# Engineering a Nanobody Against a SCAN Domain: A Study in Mixed Surface Chemistry

The site considered here poses a problem of mixed chemistry. The target is a SCAN box domain-containing protein from the American alligator, *Alligator mississippiensis*; SCAN domains are known for mediating protein–protein association. At the site, greasy Leu22 and Trp31 sit among charged neighbours: Arg19 and Arg23 are positive, while Glu18, Asp29 and Glu59 are negative. Polar Gln28 and the loop residues Gly25, Leu26 and Pro27 complete the surface. A binder must therefore bury nonpolar area without leaving nearby charges and polar groups unanswered.

Target sequence: MPKMMKDDDPEAYIEAFERHALRTGLPQDYWASQLGALVVGKVQAAYRAVPRDEARNYERVKQTILYRLEISPDHYRHLFRDRKGPDERRPWVLLQLLRDLLDK

The binder is a nanobody, numbered sequentially along its chain.

Starting binder sequence: QVQLVESGGGLVQPGGRLRLSCAASGFKTDNVVMQWYRQSPGTERELVAAIALPNGITDYGDSVKGRFTISRDNAKTTVYLEMNSLKPEDTATYYCSANAKDDTYWGRGTQVTVSS

Predicted structure:
């Protein structure tokens, strides 16, 4: 499995990793650490932010990475534009509402 | 001791279907990747399908994609291979394998023959 490139789409890369792990028969105990060794940039930062007591749980690691990548300003700018929060006059309240939605 | 027992093989006409089962026992963890391989005489083993038991993520070999489905029954620790639209080229011995932390385990295989 080639190391992630900085311009790779993170979701597509993770899908390719999962298929590689399945095809090679990699035991799922190793998926989190193997993915962590391959990622770079903002994905690597997201991986490193996973609490150590959860870092061996692949599904938890994957969800944490995807969560952190989805809070990019462009992504949530669209969400705010199409959906009004409880108090649209206070941008930091809308940011807090967004955090609550992402904690799911 | 880990045991894998395949069943469900047999003789079937082209266009037919079969369901293979792999009963797995003796694992200490659910963090197992299960695979189906097949091999015809004089050829190398070919990956047919794979499933990660904890989360159900699957993948397939190109020659069977769209025709075969791998699934699991977590309550019984059994993995299935549903084989549809069978072709003579699918004739092979089918092996179940399990990839656990330190070891890979293999079943004895079950024969699938697709012939008129």
């Amino acid at each position: 499995m080639p190391k992630m490139m900085k311009d790779d789409d993170p979701e597509a890369y993770i899908e390719a990793f999962e298929r590689h792990a399945l095809r090679t028969g990699l035991p799922q105990d190793y998926w989190a650490s193997q993915l962590g060794a391959l990622v770079v940039g903002k994905v690597q930062a997201a991986y490193r932010a996973v609490p150590r007591d959860e870092a061996r749980n692949y599904e938890r690691v994957k969800q944490t990475i995807l969560y952190r990548l989805e809070i990019s300003p462009d992504h949530y700018r669209h969400l705010f534009r199409d959906r009004k929060g409880p108090d649209e006059r206070r941008p930091w309240v809308l940011l807090q509402l967004l955090r609550d939605l992402l904690d799911k | 001791q880990v045991q894998l027992v395949e069943s469900g093989g047999g003789l079937v006409q082209p266009g037919g279907r079969l369901r293979l089962s792999c009963a797995a026992s003796g694992f200490k963890t659910d963090n197992v990747v299960m695979q189906w391989y097949r091999q015809s005489p004089g050829t190398e083993r070919e990956l047919v399908a794979a499933i990660a038991l904890p989360n159900g993520i699957t993948d397939y070999g190109d020659s069977v994609k769209g025709r075969f489905t791998i699934s699991r029954d977590n309550a019984k620790t059994t993995v299935y291979l549903e084989m549809n639209s069978l072709k003579p080229e699918d004739t092979a011995t089918y092996y179940c394998s399990a990839n656990a932390k330190d070891d890979t385990y293999w079943g004895r295989g079950t024969q699938v023959t697709v012939s008129s």

In this first template, CDR1 contributes Asn31, Val33 and Gln35. CDR2 supplies small and nonpolar residues facing Leu22 and Trp31, plus Asp59, which forms salt bridges with the target's Arg19 and Arg23. CDR3 adds Asn99 and Lys101. Every structure and every effect on binding described below was computed, not measured. Each trial is compared with the current template.

Trial 1. The mutations are Asn31→Phe + Asp59→Ser. In CDR1, Asn31 hydrogen-bonds to the target's Asp29 and rests against it; in CDR2, Asp59 touches Arg19 and Leu22 and forms salt bridges with Arg19 and Arg23. Together the changes are expected to reduce affinity greatly, and the template stands. The variant has no reliable modelled placement, so new contacts cannot be read. Losing the negative charge opposite two arginines may contribute, but the pair does not separate the two effects.

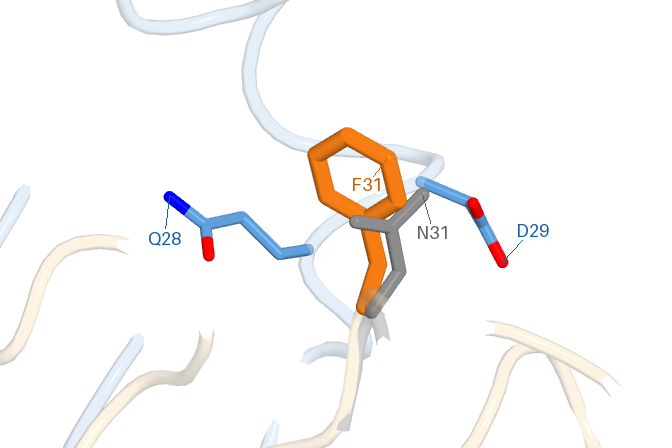
Asn31→Phe near target residues Gln28 and Asp29, with the variant laid onto the earlier pose; the old side chain is gray, the new one orange and the target blue. Here and below, any dashes link polar atoms that lie close in one sampled model; the text counts only contacts that most of the models share.

Trial 2. Asn31→Pro tests the same CDR1 position alone. The asparagine being replaced makes the hydrogen bond and close contact with Asp29 described above. Predicted affinity is far lower, so Asn31 stays. No trustworthy pose emerges for the variant. A plausible reason is that proline's nonpolar side chain cannot replace asparagine's hydrogen bond to the charged Asp29.

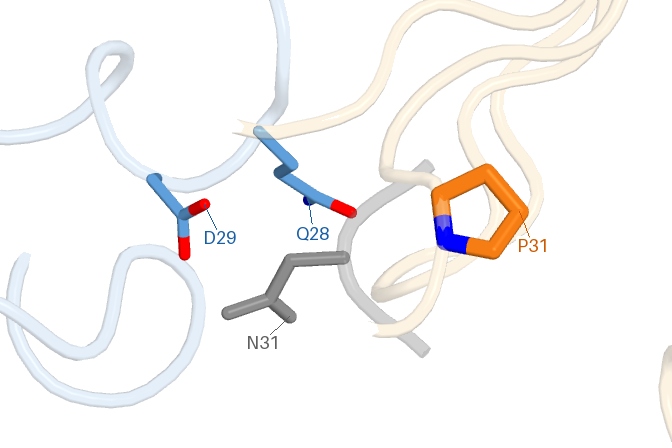
Asn31→Pro near target residues Gln28 and Asp29, laid onto the earlier pose.

Trial 3. The mutations are Thr29→Phe + Ile57→Leu. Thr29, in CDR1, has no lasting contact with the target, whereas Ile57, in CDR2, lies against Leu22. The pair is predicted to be helpful, and both mutations enter the template. Leu57 now rests against Glu18 and Trp31, while Phe29 still makes no lasting target contact. Elsewhere, the binder's Asp62 gains a salt bridge with Arg23. The new nonpolar contact with Trp31 may help, but the gain belongs to the pair.

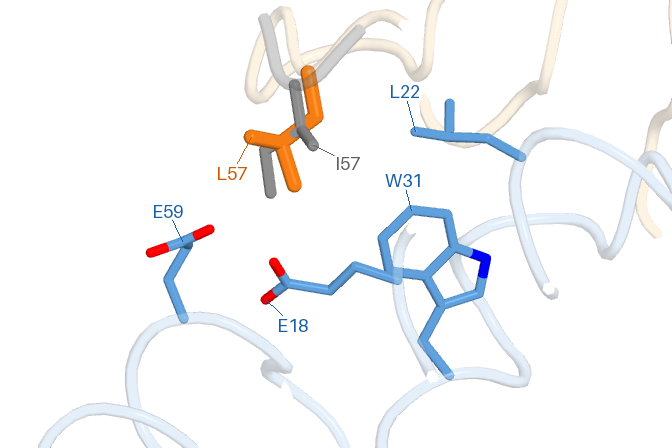
Ile57→Leu beside target residues Glu18, Leu22, Trp31 and Glu59.

Trial 4. Ala52→Ile enlarges a small CDR2 residue that lies against Trp31. The modelled interaction gets much weaker, and alanine is retained. The model cannot place this variant with confidence. Both side chains are nonpolar, so the likelier difficulty is size: isoleucine's extra bulk may not fit beside Trp31.

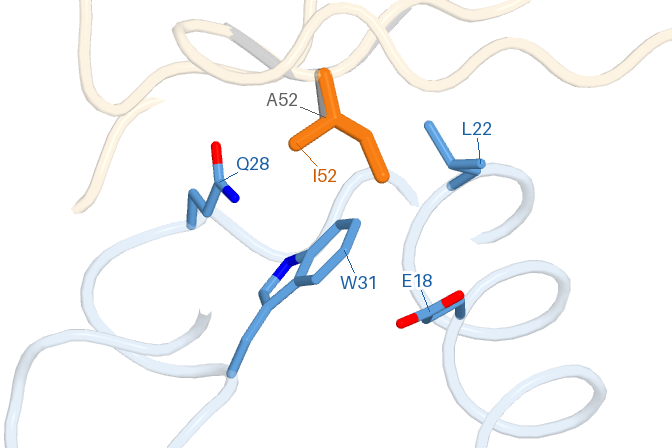
Ala52→Ile near target residues Glu18, Leu22, Gln28 and Trp31, laid onto the earlier pose.

Trial 5. Asn31→Pro returns, now in the template carrying Phe29 and Leu57. Here Asn31 still rests against Asp29, though its earlier hydrogen bond is no longer seen. The result is a large predicted loss, and the template is unchanged. Again the binding pose is uncertain. Proline offers no polar side-chain group to face Asp29, which may be part of the cause in both backgrounds.

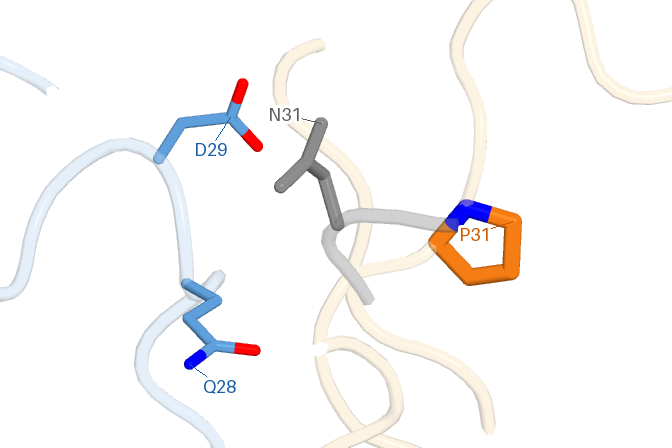
Asn31→Pro in the updated template, near target residues Gln28 and Asp29, laid onto the earlier pose.

Trial 6. The mutations are Ala50→Ile + Leu57→Asp, both in CDR2. Ala50 lies against Leu22, and Leu57 against Glu18 and Trp31. This combination is predicted to be strongly harmful, so neither change is kept. Its pose cannot be trusted. Aspartate would bring negative charge towards Glu18, a likely source of repulsion, but the added bulk at position 50 could matter too.

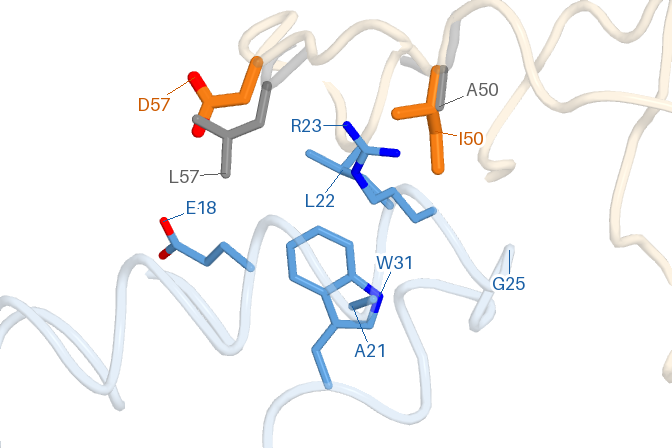
Leu57→Asp and Ala50→Ile among target residues Glu18, Ala21, Leu22, Arg23, Gly25 and Trp31, laid onto the earlier pose.

Trial 7. The mutations are Leu53→Ile + Asp103→Asn. Leu53, in CDR2, only grazes Gln28; Asp103, in CDR3, has no lasting target contact. Predicted affinity is higher, and both mutations are carried forward. Neither new side chain gains a notable contact of its own. Instead, Asn31 forms a backbone-to-backbone hydrogen bond with Gln28, and Val33 now touches Trp31. These contacts do not show which mutation is responsible, or how.

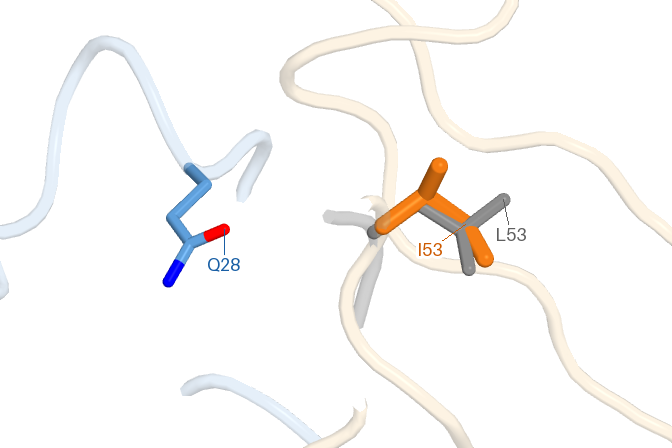
Leu53→Ile beside target residue Gln28.

Trial 8. Lys101→Gly removes a long CDR3 side chain that rests against Asp29 and Tyr30 but also places positive charge near the target's Arg56. The mutation is expected to reduce affinity greatly, and Lys101 remains. Glycine makes only slight contact with Pro27 and Tyr30, and Val33 loses its contacts with Leu22 and Trp31. Apparently, relieving the like-charge clash does not make up for the lost side-chain surface.

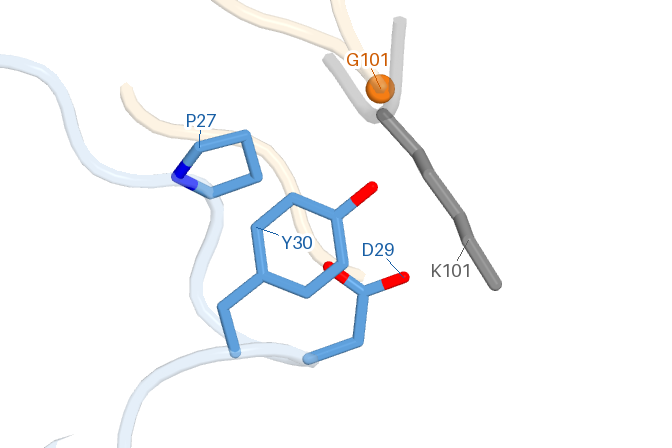
Lys101→Gly near target residues Pro27, Asp29 and Tyr30.

Trial 9. Val33→Leu makes a modest enlargement in CDR1, where valine touches Leu22, Gly25 and Trp31. The change brings a large predicted loss, so valine stays. Leucine keeps Leu22 and Gly25 but not Trp31, and Asn31 loses its backbone hydrogen bond with Gln28. A new hydrogen bond from Asn99's side chain to the backbone of Gly25 does not compensate. Since both residues are nonpolar, size or shape is the likelier issue.

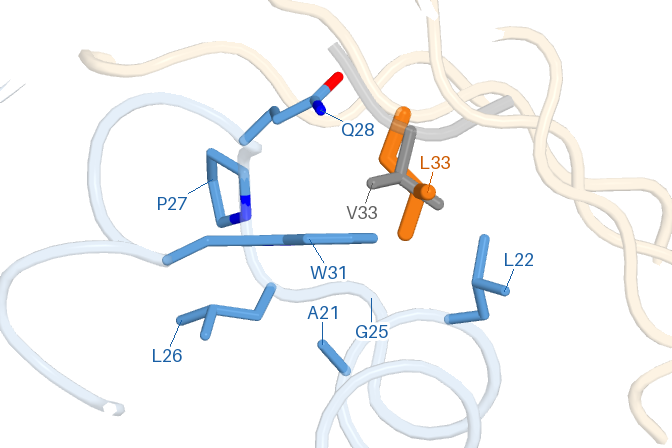
Val33→Leu among target residues Ala21, Leu22, Gly25, Leu26, Pro27, Gln28 and Trp31.

Trial 10. Gln35→Asp alters a CDR1 residue whose side chain hydrogen-bonds to the backbone of Leu22 and Arg23. The modelled interaction becomes far weaker, and glutamine is kept. No dependable pose is available for the variant. Aspartate is shorter and negatively charged, so it probably cannot reproduce both of glutamine's hydrogen bonds.

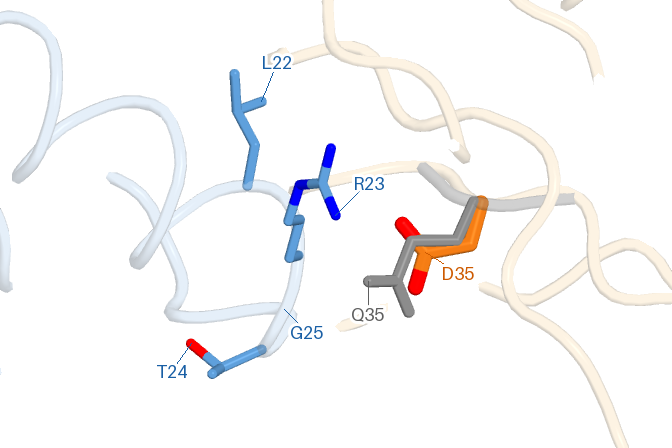
Gln35→Asp near target residues Leu22, Arg23, Thr24 and Gly25, laid onto the earlier pose.

Trial 11. Pro54→Gly replaces a rigid CDR2 residue that has only slight contact with Gln28. Alone, it is predicted to be helpful, and Gly54 joins the template. The backbones of Gly54 and Ile53 each now hydrogen-bond to Gln28, and Ala52 also rests against that residue. Glycine's greater flexibility probably lets this stretch of CDR2 engage Gln28 more fully.

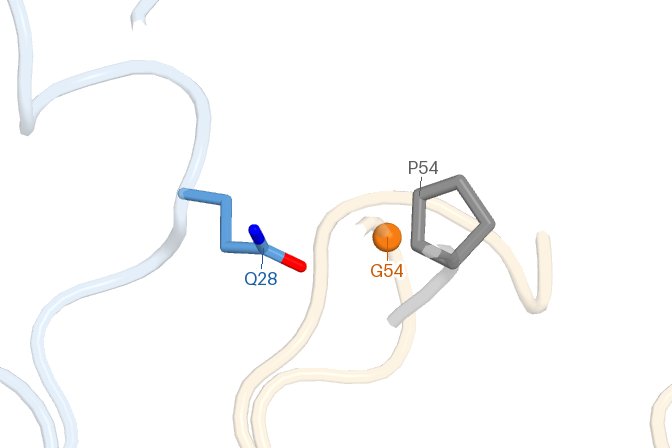
Pro54→Gly beside target residue Gln28.

Trial 12. The mutations are Ile51→Asp + Leu57→Ile, both in CDR2. Ile51 touches Leu22 only lightly, while Leu57 lies against Glu18 and Trp31. Predicted affinity falls sharply, and the template is retained. The model settles on no convincing pose. Placing a charge near nonpolar Leu22 is a likely problem, but the separate effect of isoleucine at position 57 remains unknown.

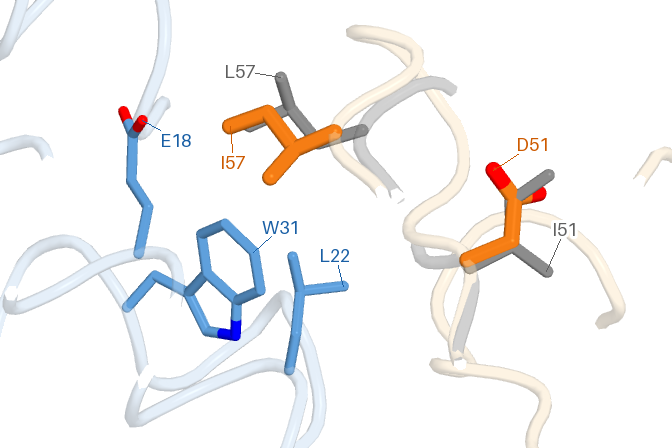
Leu57→Ile and Ile51→Asp near target residues Glu18, Leu22 and Trp31, laid onto the earlier pose.

Trial 13. Val33→Asp puts a charged residue where valine touches Leu22, Gly25 and Trp31. This is predicted to be severely harmful, leaving Val33 in place. The variant's placement is unreliable. Aspartate's charge is likely a poor match for the nonpolar surfaces of Leu22 and Trp31.

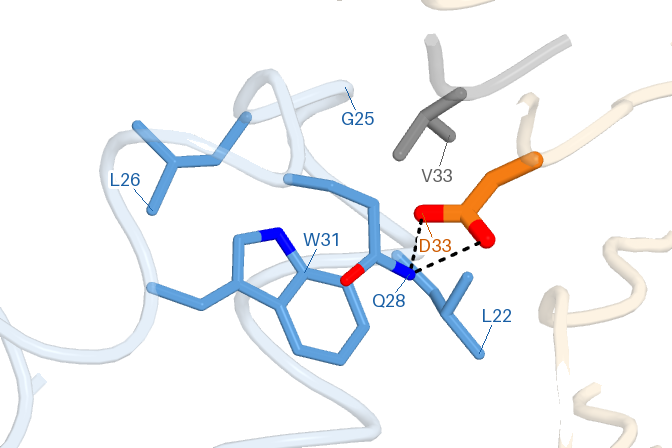
Val33→Asp near target residues Leu22, Gly25, Leu26, Gln28 and Trp31.

Trial 14. The mutations are Gly54→Ser + Lys101→Trp. Gly54's backbone hydrogen-bonds to Gln28. Lys101's backbone does the same with Tyr30, while its side chain rests against Tyr30 and sits uneasily near Arg56. Together the mutations are expected to enhance affinity, and both are adopted. Ser54 keeps the backbone bond and adds a side-chain hydrogen bond to Gln28. Trp101 keeps its backbone bond to Tyr30 and lies against Asp29. Replacing lysine also removes the like charge near Arg56, a plausible benefit, though credit remains shared.

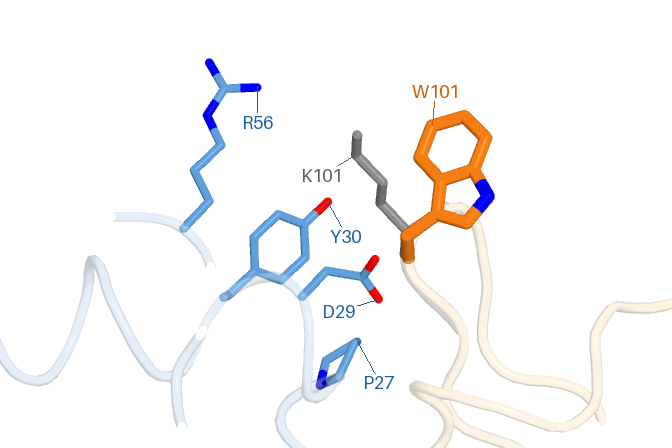
Lys101→Trp near target residues Pro27, Asp29, Tyr30 and Arg56.

Trial 15. Gln35→His revisits the side chain that bonds to the backbone of Leu22 and Arg23. Predicted affinity is lower, though the drop is less severe than with aspartate, and Gln35 stays. Histidine retains only the bond to Leu22. Asn31 gains a hydrogen bond to Asp29, but Val33 loses Trp31 and Trp101 loses its backbone bond to Tyr30. The missing bond to Arg23 probably contributes.

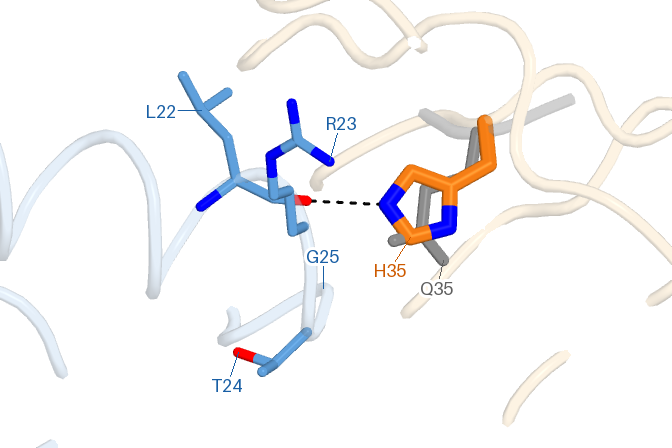
Gln35→His near target residues Leu22, Arg23, Thr24 and Gly25.

Trial 16. The mutations are Val33→Gln + Leu57→Trp. Val33 touches Leu22, Gly25 and Trp31; Leu57 lies against Glu18 and Trp31. A large predicted loss follows, and neither mutation is accepted. The pose is too uncertain to interpret. Polar glutamine may suit this nonpolar surface poorly, but tryptophan's bulk at position 57 could also be responsible.

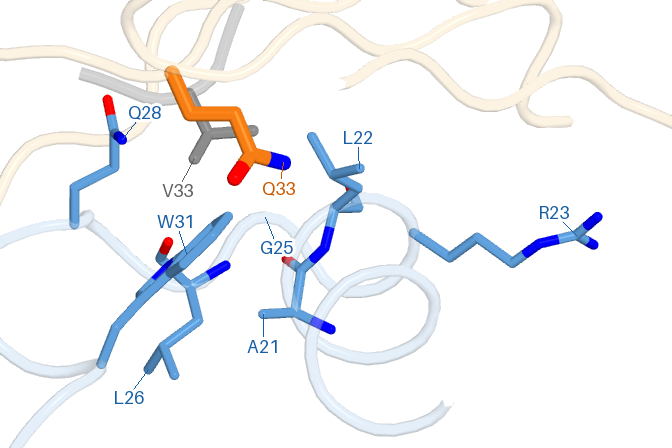
Val33→Gln among target residues Ala21, Leu22, Arg23, Gly25, Leu26, Gln28 and Trp31, laid onto the earlier pose.

Trial 17. The mutations are Val32→Leu + Asn99→Val. In CDR1, Val32 only brushes Gln28; in CDR3, Asn99 rests against Gly25. The modelled interaction gets much weaker, so both original residues remain. Val99 adds contact with Pro27, but Asn31 loses its backbone hydrogen bond and close contact with Gln28, and Val33 loses Gly25. The extra nonpolar contact evidently does not offset the damage, whose source within the pair is unclear.

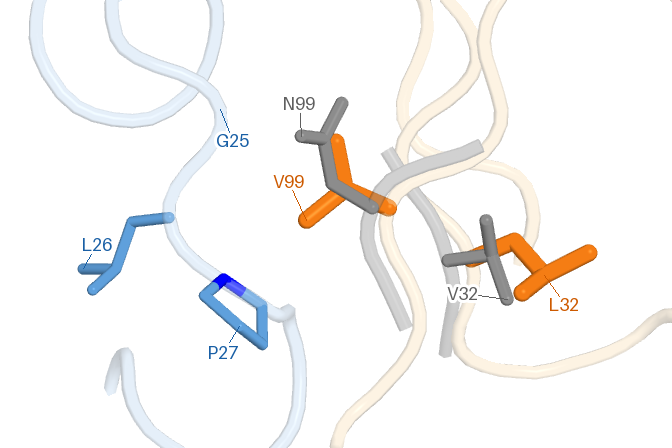
Asn99→Val and Val32→Leu near target residues Gly25, Leu26 and Pro27.

Trial 18. The mutations are Val32→Leu + Asp59→Gly. Val32 again only brushes Gln28, while Asp59 touches Arg19, Leu22 and Arg23 and forms salt bridges with both arginines. The pair is predicted to be strongly harmful, and the template survives intact. No secure pose is found. Glycine has no charge to offer the arginines, a likely contributor, although Val32→Leu is not ruled out.

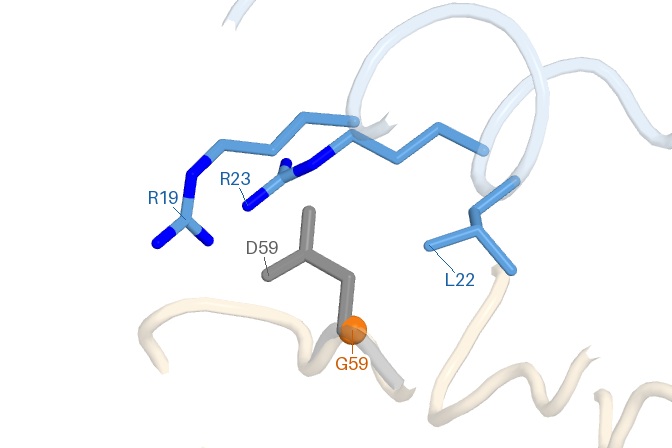
Asp59→Gly near target residues Arg19, Leu22 and Arg23, laid onto the earlier pose.

The best design is therefore the template from trial 14. It carries Phe29, Ile53, Ser54, Leu57, Trp101 and Asn103, and its predicted affinity is far higher than that of the starting binder.

Final binder sequence: QVQLVESGGGLVQPGGRLRLSCAASGFKFDNVVMQWYRQSPGTERELVAAIAISNGLTDYGDSVKGRFTISRDNAKTTVYLEMNSLKPEDTATYYCSANAWDNTYWGRGTQVTVSS

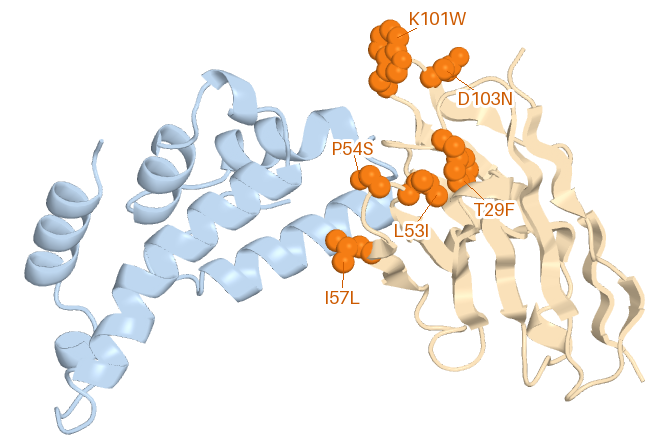
The whole final complex, with the target pale blue, the binder pale orange and the side chains that differ from the start shown as orange spheres.

What does this target want from a binder? The predictions favor a compact nonpolar centre: Val33 against Leu22 and Trp31, with small Ala52 beside Trp31. Leucine and aspartate each fare badly at position 33, as does isoleucine at 52. Leu57 also suits this region, though every trial there included a second mutation.

Around that centre, polar groups need specific partners. Gln35 is favored for its paired bonds to the backbone of Leu22 and Arg23, and Asn31 is preferred over proline beside Asp29 and Gln28. At position 54, a flexible or small polar residue is favored over proline for reaching Gln28. Asp59 appears valuable opposite Arg19 and Arg23, but both trials that removed it changed another residue too.

At position 101, a substantial side chain is favored over glycine, and tryptophan looks promising without lysine's charge near Arg56, though it arrived together with Ser54. The predictions advise against charge facing Leu22 and Trp31, extra bulk beside Trp31, and the loss of polar partners at the rim.